A nanobody against a Bifidobacterium chaperone activity ATPase

Let's begin with the surface the binder covers. Our target is a chaperone activity ATPase from Bifidobacterium, or possibly one domain of it. Across the site runs a helix, acidic at both ends, with a serine and several small or nonpolar residues in between. Beside it, strands and loops offer a mixture of hydrophobic and polar groups.

Here is the target sequence: MATYNPIDDISSKFSITFPEKVKVLKDESETSFHGDGFRYYRIAIADNEEVTDTVLDDESYSTGNLTEDDKSIIAGTIAEFDLDVQPSALYGRPHKTVFNGYDTLVIIKGSQNNEFYLFESIL

And here is the starting nanobody, 117 residues long: QVQLQESGGGLVQAGGSLRLSCKASGITLSIYDVTWYRQAPGKERELVALINPSGRTLTVDSVKGRFTISRDNVQNTVYLEMNNLKPEDTAVYYCNAYNLRLRLNYWGQGTQVTVSS

The predicted pose of the binder on its target:
């Protein structure tokens, strides 16, 4: 039987593909009775893992400033889970945002090339 | 019409204290993430502190232990209590209200804080 990985839930929800081997380093979530809420993940892939045609493809990241909506999702999530990370450490990093209706996933590249922050807002 | 009005800024000597207020009309702040930002001349606007609808807070390292964000739902007002002020705290302080679920985003006009050495 396959080992459970919450990345499969994200892939299905947003109709996106992650690399084959993804390690979940941190997992924080809060959902209401209706399923809405915030989720936070830190993930890692192997340095040699192929990212082409996945959501983590280097060519698809924005190097500009996060939108105000993305900043609000990040700051709200940090506050909700009392995360040990400062917004300033994230706001200038390469990122991308994926939508499924009102549900939003913000992916931010970590300081190491193989690590990523995932912020999920489920409405 | 939605309005956020900041007040309580001014000139204060280093080591002093100020309390900023962000009073809202046209919306109920208790369902918003309310954030204080600041912008010094020639610098990017930066997040200072946030309080969410459940009352959880975020305060950035540069002001942690000196600034406290709080909310009074009866007065529909969010406060920033600023203690042990330093010259580097000099900036225009802005109140922002963001409702993530409704994608509503409102800004105040700002209030000047000047800390003299």
């Amino acid at each position: 039987m396959a080992t459970y990985n919450p990345i499969d839930d994200i892939s299905s929800k947003f109709s996106i593909t992650f690399p084959e081997k993804v390690k979940v380093l941190k997992d924080e979530s809060e959902t209401s009775f209706h399923g809405d809420g915030f989720r936070y993940y830190r993930i890692a892939i192997a340095d040699n893992e192929e990212v082409t045609d996945t959501v983590l493809d280097d060519e698809s990241y924005s190097t500009g400033n996060l939108t105000e909506d993305d900043k609000s999702i990040i700051a709200g999530t940090i506050a909700e889970f009392d995360l040990d990370v400062q917004p300033s450490a994230l706001y200038g990093r390469p990122h991308k945002t994926v939508f499924n209706g009102y549900d939003t996933l913000v992916i931010i590249k970590g300081s190491q090339n193989n690590e990523f922050y995932l912020f999920e807002s489920i409405l | 019409q939605v309005q956020l009005q900041e007040s309580g800024g001014g000139l204060v000597q280093a080591g002093g204290s100020l309390r900023l207020s962000c009073k809202a009309s046209g919306i109920t702040l208790s369902i918003y993430d309310v954030t204080w930002y600041r912008q010094a001349p020639g610098k990017e606007r930066e997040l200072v502190a946030l309080i969410n609808p459940s009352g959880r807070t975020l305060t950035v390292d540069s002001v942690k232990g000196r600034f406290t964000i709080s909310r009074d739902n009866v007065q529909n007002t969010v406060y920033l209590e600023m203690n042990n002020l330093k010259p580097e705290d000099t900036a225009v302080y802005y109140c922002n209200a963001y409702n993530l679920r409704l994608r509503l985003n409102y800004w105040g006009q700002g209030t000047q804080v000047t800390v003299s050495s």

Every structure and binding outcome we discuss comes from prediction, and none has been measured. Residues are numbered sequentially along each chain, without an antibody numbering scheme. In each round, a script makes one or more changes to the running best, and we compare the two designs.

Round one is L100P, in the binder's CDR3 loop. The leucine rests against the target's Phe38, Ile73 and Ser121. With proline there, predicted binding stays about the same, and we keep the starting design. Proline reaches only Phe38, and the binder's Tyr98 loses its hydrogen bond to target Asp69. New links elsewhere may compensate: binder Arg45 forms a salt bridge with target Glu68, and binder Asn105 bonds to Asp69.

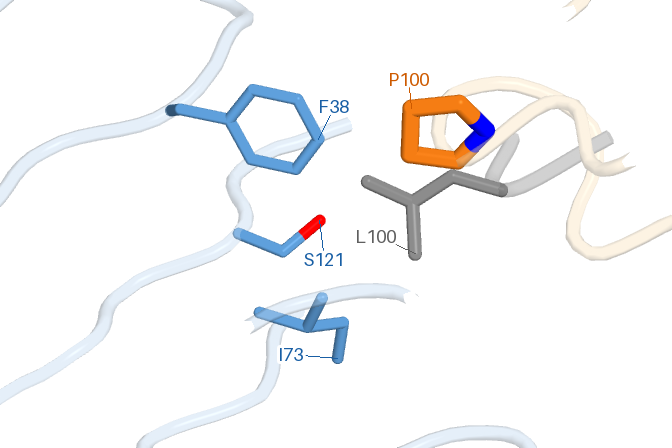
L100P beside target Phe38, Ile73 and Ser121, with the old side chain in gray, the new one in orange and target residues in blue. Only one of the repeated predictions is pictured each time, with dashes for its possible hydrogen bonds; the text counts only contacts that most of the models share.

Round two combines N52T/Y98A. The binder's Asn52, in CDR2, hydrogen-bonds to target Glu80, while its Tyr98, in CDR3, bonds to target Asp69 and lies against both that residue and Ser72. This variant is predicted to bind worse. It has no reliable placement on the target, so we can only suspect that disturbing polar contacts at both ends of the helix is costly.

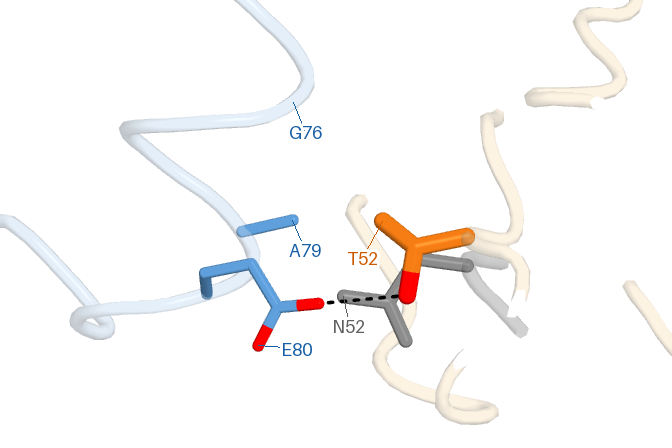
N52T, shown with target Gly76, Ala79 and Glu80.

Round three takes two CDR2 neighbours, L58F/T59V. Leu58 nestles among the target's Ala75, Ile78, Ala79 and Pro87, whereas Thr59 only grazes target Gln86. The modelled interaction gets much weaker, and no dependable bound arrangement emerges. Perhaps the ring is too bulky for the leucine's niche, though this pair cannot tell us which change is responsible.

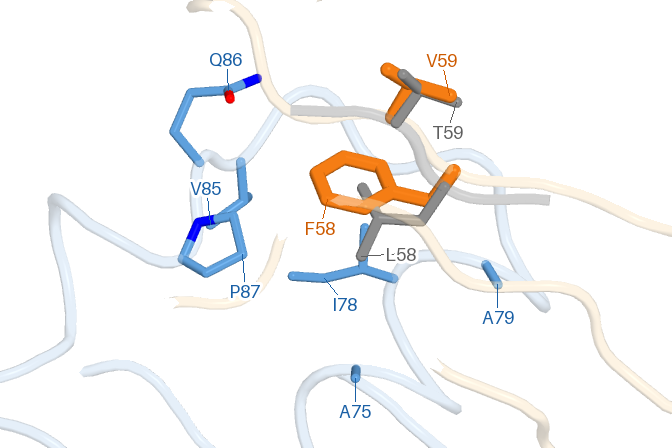
L58F/T59V among target Ala75, Ile78, Ala79, Val85, Gln86 and Pro87.

In round four we have R56Y/R101T. Arg56, in CDR2, lies along target Ala79 and Glu80, forming a salt bridge with the glutamate and a hydrogen bond to its backbone. Arg101, in CDR3, pairs with target Asp36 and touches Leu123. Predicted binding is far worse, and the model cannot place the binder with confidence. Removing two positive partners for an acidic surface is a plausible cause.

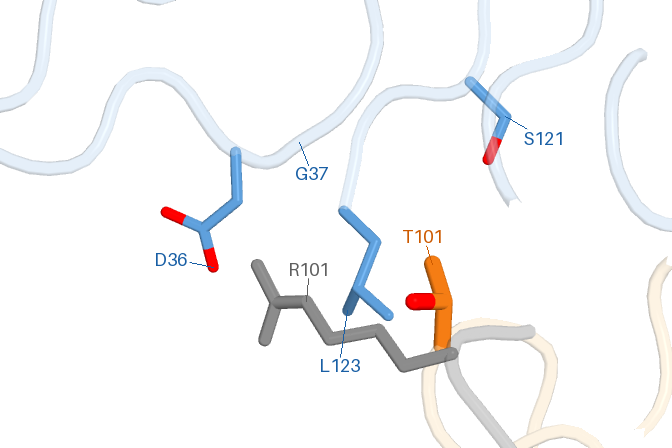
R101T with target Asp36, Gly37, Ser121 and Leu123.

Round five is T57I, at a CDR2 threonine that just brushes target Ala79. The modelled interaction is essentially unchanged, and the change is not kept. Isoleucine makes the same glancing contact, suggesting that this side chain has little to do at the interface.

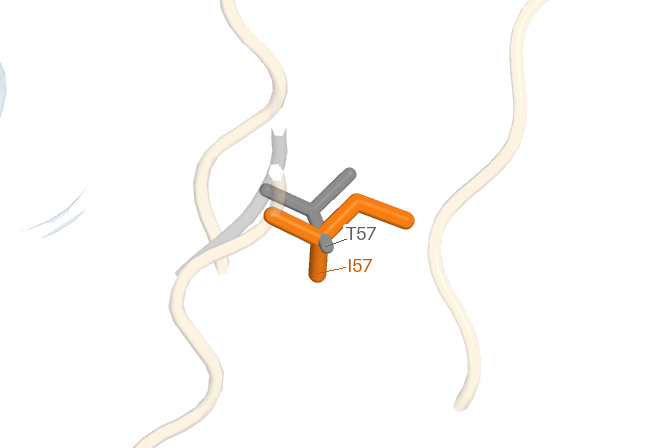
T57I, with no target residue near enough to be drawn.

Round six brings D33N/N52S. The binder's Asp33, in CDR1, lightly touches target Ser72 and Gly76, and its Asn52 bonds to target Glu80. The variant is predicted to bind about as well as the starting design, which remains the running best. The new serine preserves the Glu80 bond, and Asn33 only skims Gly76. Binder Ser54 gains a bond to Glu80 while binder Arg103 loses one to the backbone of target Tyr102, so gains and losses may cancel.

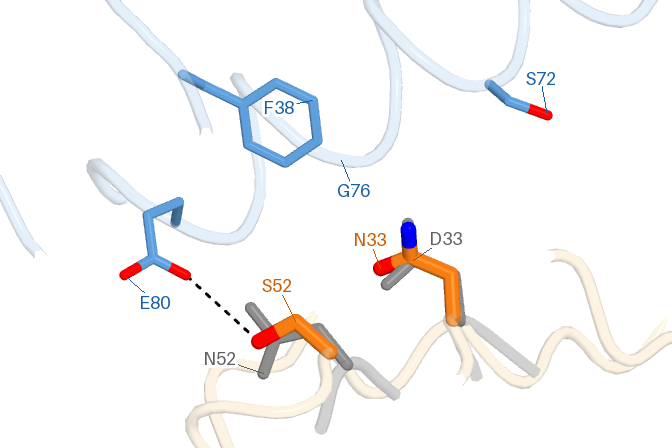
D33N/N52S with target Phe38, Ser72, Gly76 and Glu80.

For round seven, consider R56H/R103F. The binder's Arg56 engages target Ala79 and Glu80, and its Arg103, in CDR3, hydrogen-bonds to target Thr104 and the backbone of Tyr102. The result is a much weaker modelled interaction, with no trustworthy structure to inspect. Neither ring offers arginine's reach or dependable charge, which may matter here, but we cannot divide the effect between them.

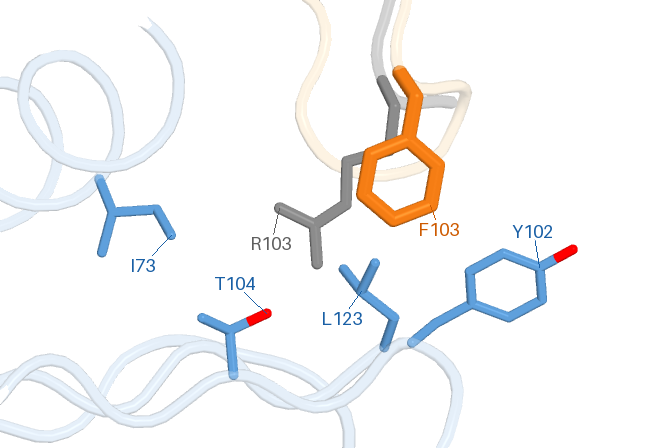
R103F, laid onto the earlier design's pose, with target Ile73, Tyr102, Thr104 and Leu123.

Round eight is R56K alone. Recall that this arginine lies against target Ala79 and holds Glu80 by both side chain and backbone. The lysine version is predicted to bind better, and it becomes the running best. Lysine still leans on Glu80 and bonds to its backbone, but the salt bridge and the Ala79 contact are gone. Those contacts don't explain the gain. Possibly a slimmer side chain fits more easily while keeping a positive charge near the acid.

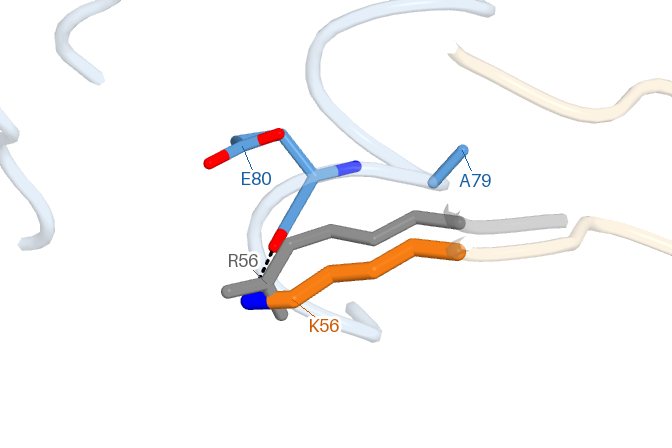
R56K next to target Ala79 and Glu80.

With Lys56 carried forward, round nine tries L58F by itself, replacing the leucine that sits among target Ala75, Ile78, Ala79 and Pro87. Predicted binding falls sharply. Phenylalanine touches Ile78, Ala79, Gln86 and Pro87 but leaves Ala75, and the whole binder shifts. Over in CDR3, Tyr98 loses its bond to target Asp69 and Leu100 comes off target Ile73. Although some new packing appears, the ring seems to fit only by displacing the rest of the interface.

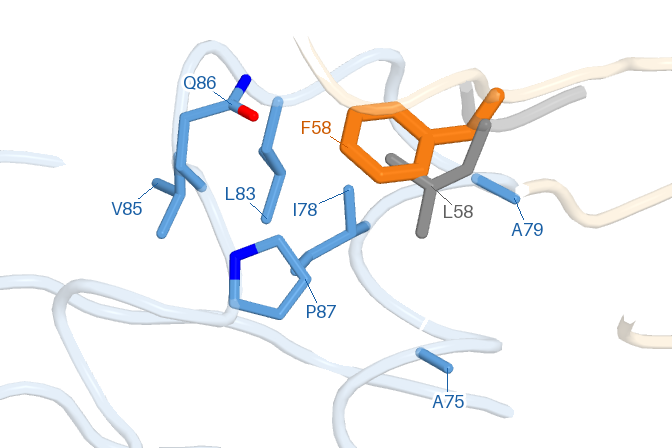
L58F with target Ala75, Ile78, Ala79, Leu83, Val85, Gln86 and Pro87.

Round ten pairs D33N/Y98N. The binder's Asp33 is in faint contact with target Ser72 and Gly76, while its Tyr98 bonds to target Asp69 and rests on Ser72. The modelled interaction gets stronger, and both changes join the running best. Asn33 now hydrogen-bonds to the side chain and backbone of Ser72, and Asn98 bonds to both Asp69 and Ser72.

An amide can donate and accept hydrogen bonds, which suits a serine hydroxyl. D33N made no such bonds in round six, with the tyrosine still present, so the smaller residue at 98 may let the two asparagines work together. Neither has been tested alone.

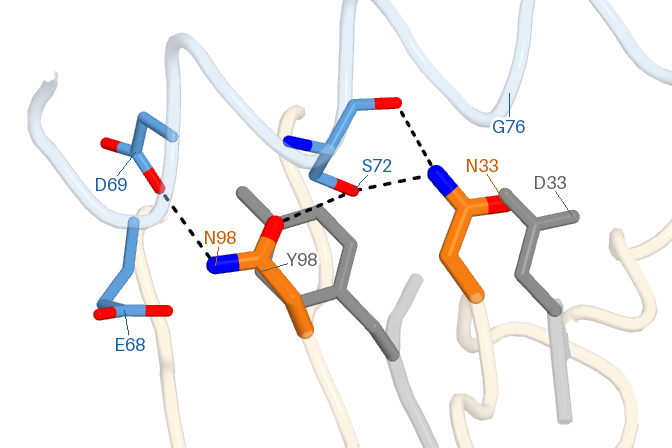
D33N/Y98N with target Glu68, Asp69, Ser72 and Gly76.

Round eleven moves to the ends of CDR3 with N96Y/N105L. Asn96 scarcely reaches target Glu68, and Asn105 sits against it. This design is predicted to bind far worse. The tyrosine only grazes target Glu68 and Asp69, and the leucine only Asp69. Binder Tyr37 picks up a bond to Glu68, but binder Asn33 loses its bond to the backbone of target Ser72. More hydrophobic side chains are probably a poor match for this charged end of the helix.

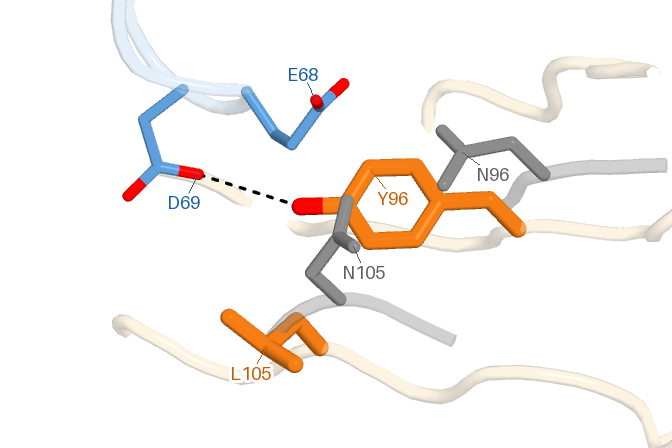
N96Y/N105L near target Glu68 and Asp69.

Round twelve is K56V. In the running best, the lysine stretches across target Ala79 and Glu80. With valine, the modelled interaction gets much weaker. Valine touches Ala79 alone, and other contacts go too, including binder Ser54's bond to Glu80 and binder Leu50's packing against target Gly76. Since arginine and lysine both serve here, the position appears to need length, positive charge or both.

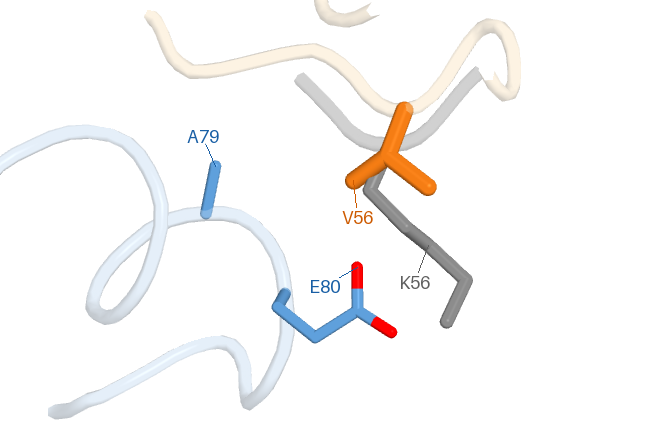
K56V beside target Ala79 and Glu80.

Round thirteen tests L58W, again at the leucine surrounded by target Ala75, Ile78, Ala79 and Pro87. We see a large drop in predicted binding, and the binder's position becomes uncertain. Taken with phenylalanine, this suggests that the hydrophobic patch has room for leucine but cannot comfortably take an aromatic ring.

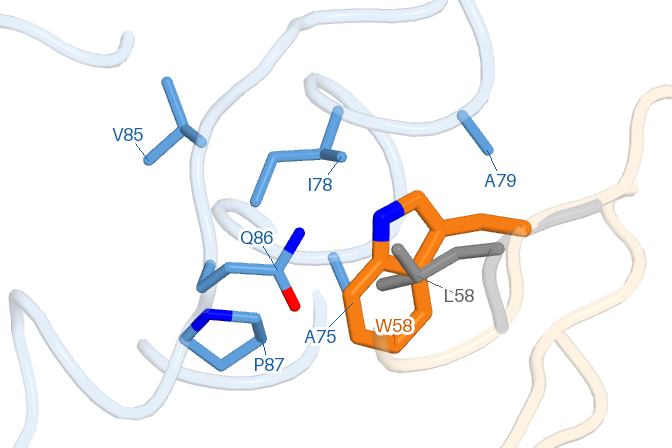
L58W among target Ala75, Ile78, Ala79, Val85, Gln86 and Pro87.

In round fourteen the changes are N98Y/R103H. The binder's Asn98 bonds to target Asp69 and Ser72. Its Arg103 by now has a salt bridge with Asp69, besides its bonds to target Thr104 and the Tyr102 backbone. The pair is predicted to bind worse. Tyrosine and histidine each bond to Asp69, and the tyrosine lies along the helix, but it makes no bond to Ser72, and histidine keeps none of arginine's other links. Either loss could account for the result.

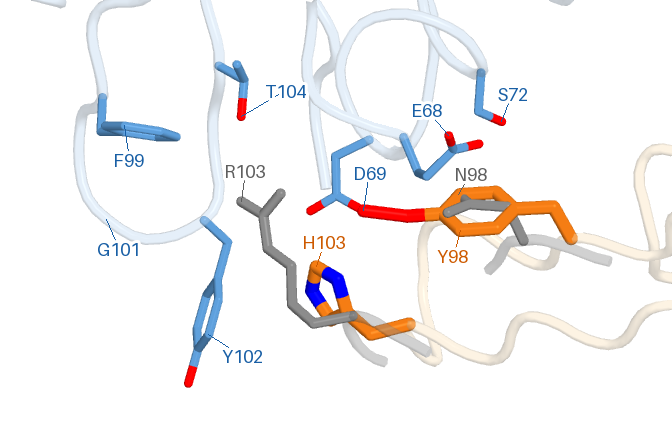
N98Y/R103H with target Glu68, Asp69, Ser72, Phe99, Gly101, Tyr102 and Thr104.

Round fifteen gives us S54K/N98R. Ser54, in CDR2, hydrogen-bonds to target Glu80, and binder Asn98 spans target Asp69 and Ser72. The modelled interaction gets weaker. Yet the lysine forms salt bridges with target Glu30 and Glu80, and the arginine forms one with Asp69. What disappears is the hydrogen bonding to Ser72 from binder positions 33 and 98. Exposed salt bridges compete with water, and these may be worth less than the compact network that is lost.

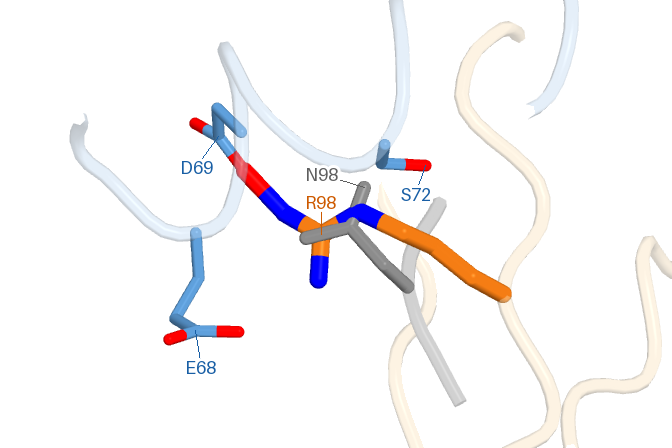
N98R with target Glu68, Asp69 and Ser72.

Round sixteen is I31E/L104T, in CDR1 and CDR3 respectively. Neither the binder's Ile31 nor its Leu104 has a consistent contact with the target. The variant is predicted to bind better and becomes the running best. The new residues make no lasting contact either, so the interface offers no explanation. More polar side chains might favor useful loop shapes, but that is conjecture.

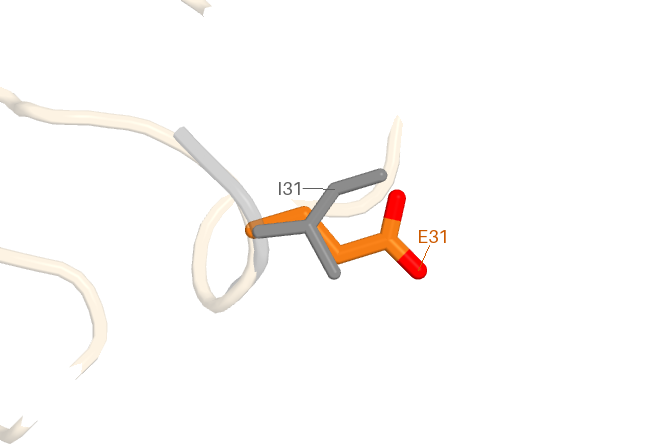
I31E, with no target residue close enough to appear.

That design is the best overall. It carries I31E/D33N/R56K/Y98N/L104T, its interface is modelled with confidence, and it is predicted to bind far better than the starting nanobody.

Here is its sequence: QVQLQESGGGLVQAGGSLRLSCKASGITLSEYNVTWYRQAPGKERELVALINPSGKTLTVDSVKGRFTISRDNVQNTVYLEMNNLKPEDTAVYYCNANNLRLRTNYWGQGTQVTVSS

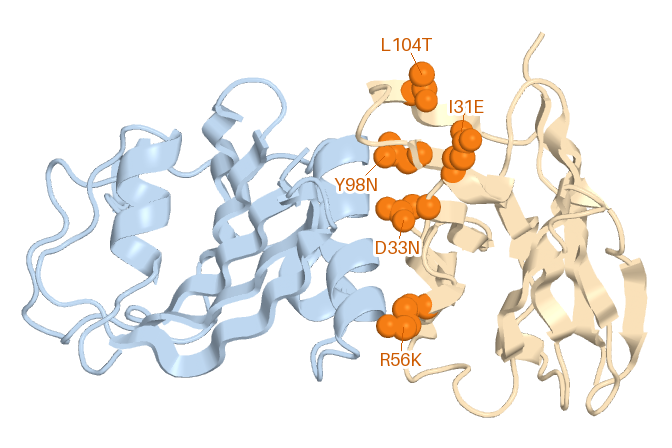
The whole final complex, with the target in pale blue, the binder in pale orange and side chains that differ from the start as orange spheres.

So what does this target want from a binder? Around target Asp69 and Ser72, the predictions favor compact hydrogen-bonding side chains, supplied together by binder Asn33 and Asn98. On the patch formed by target Ala75, Ile78, Ala79 and Pro87, they favor leucine at binder position 58. Near target Glu80, they favor a long, positive residue at 56, lysine ahead of arginine, with small polar partners at 52 and 54. The best design also keeps binder Arg101 and Arg103 facing target Asp36 and Asp69, though neither was changed alone. Binder Leu100 covers target Phe38 and Ile73 but tolerates a swap to proline, and polar residues at binder positions 31 and 104 are favored as a pair.

The predictions argue against aromatic rings at binder position 58 and a short hydrophobic residue at 56. From paired changes, they also caution against stripping out the arginines, putting hydrophobic groups at 96 and 105, or accepting extra salt bridges at the price of the hydrogen bonds to the target's Ser72.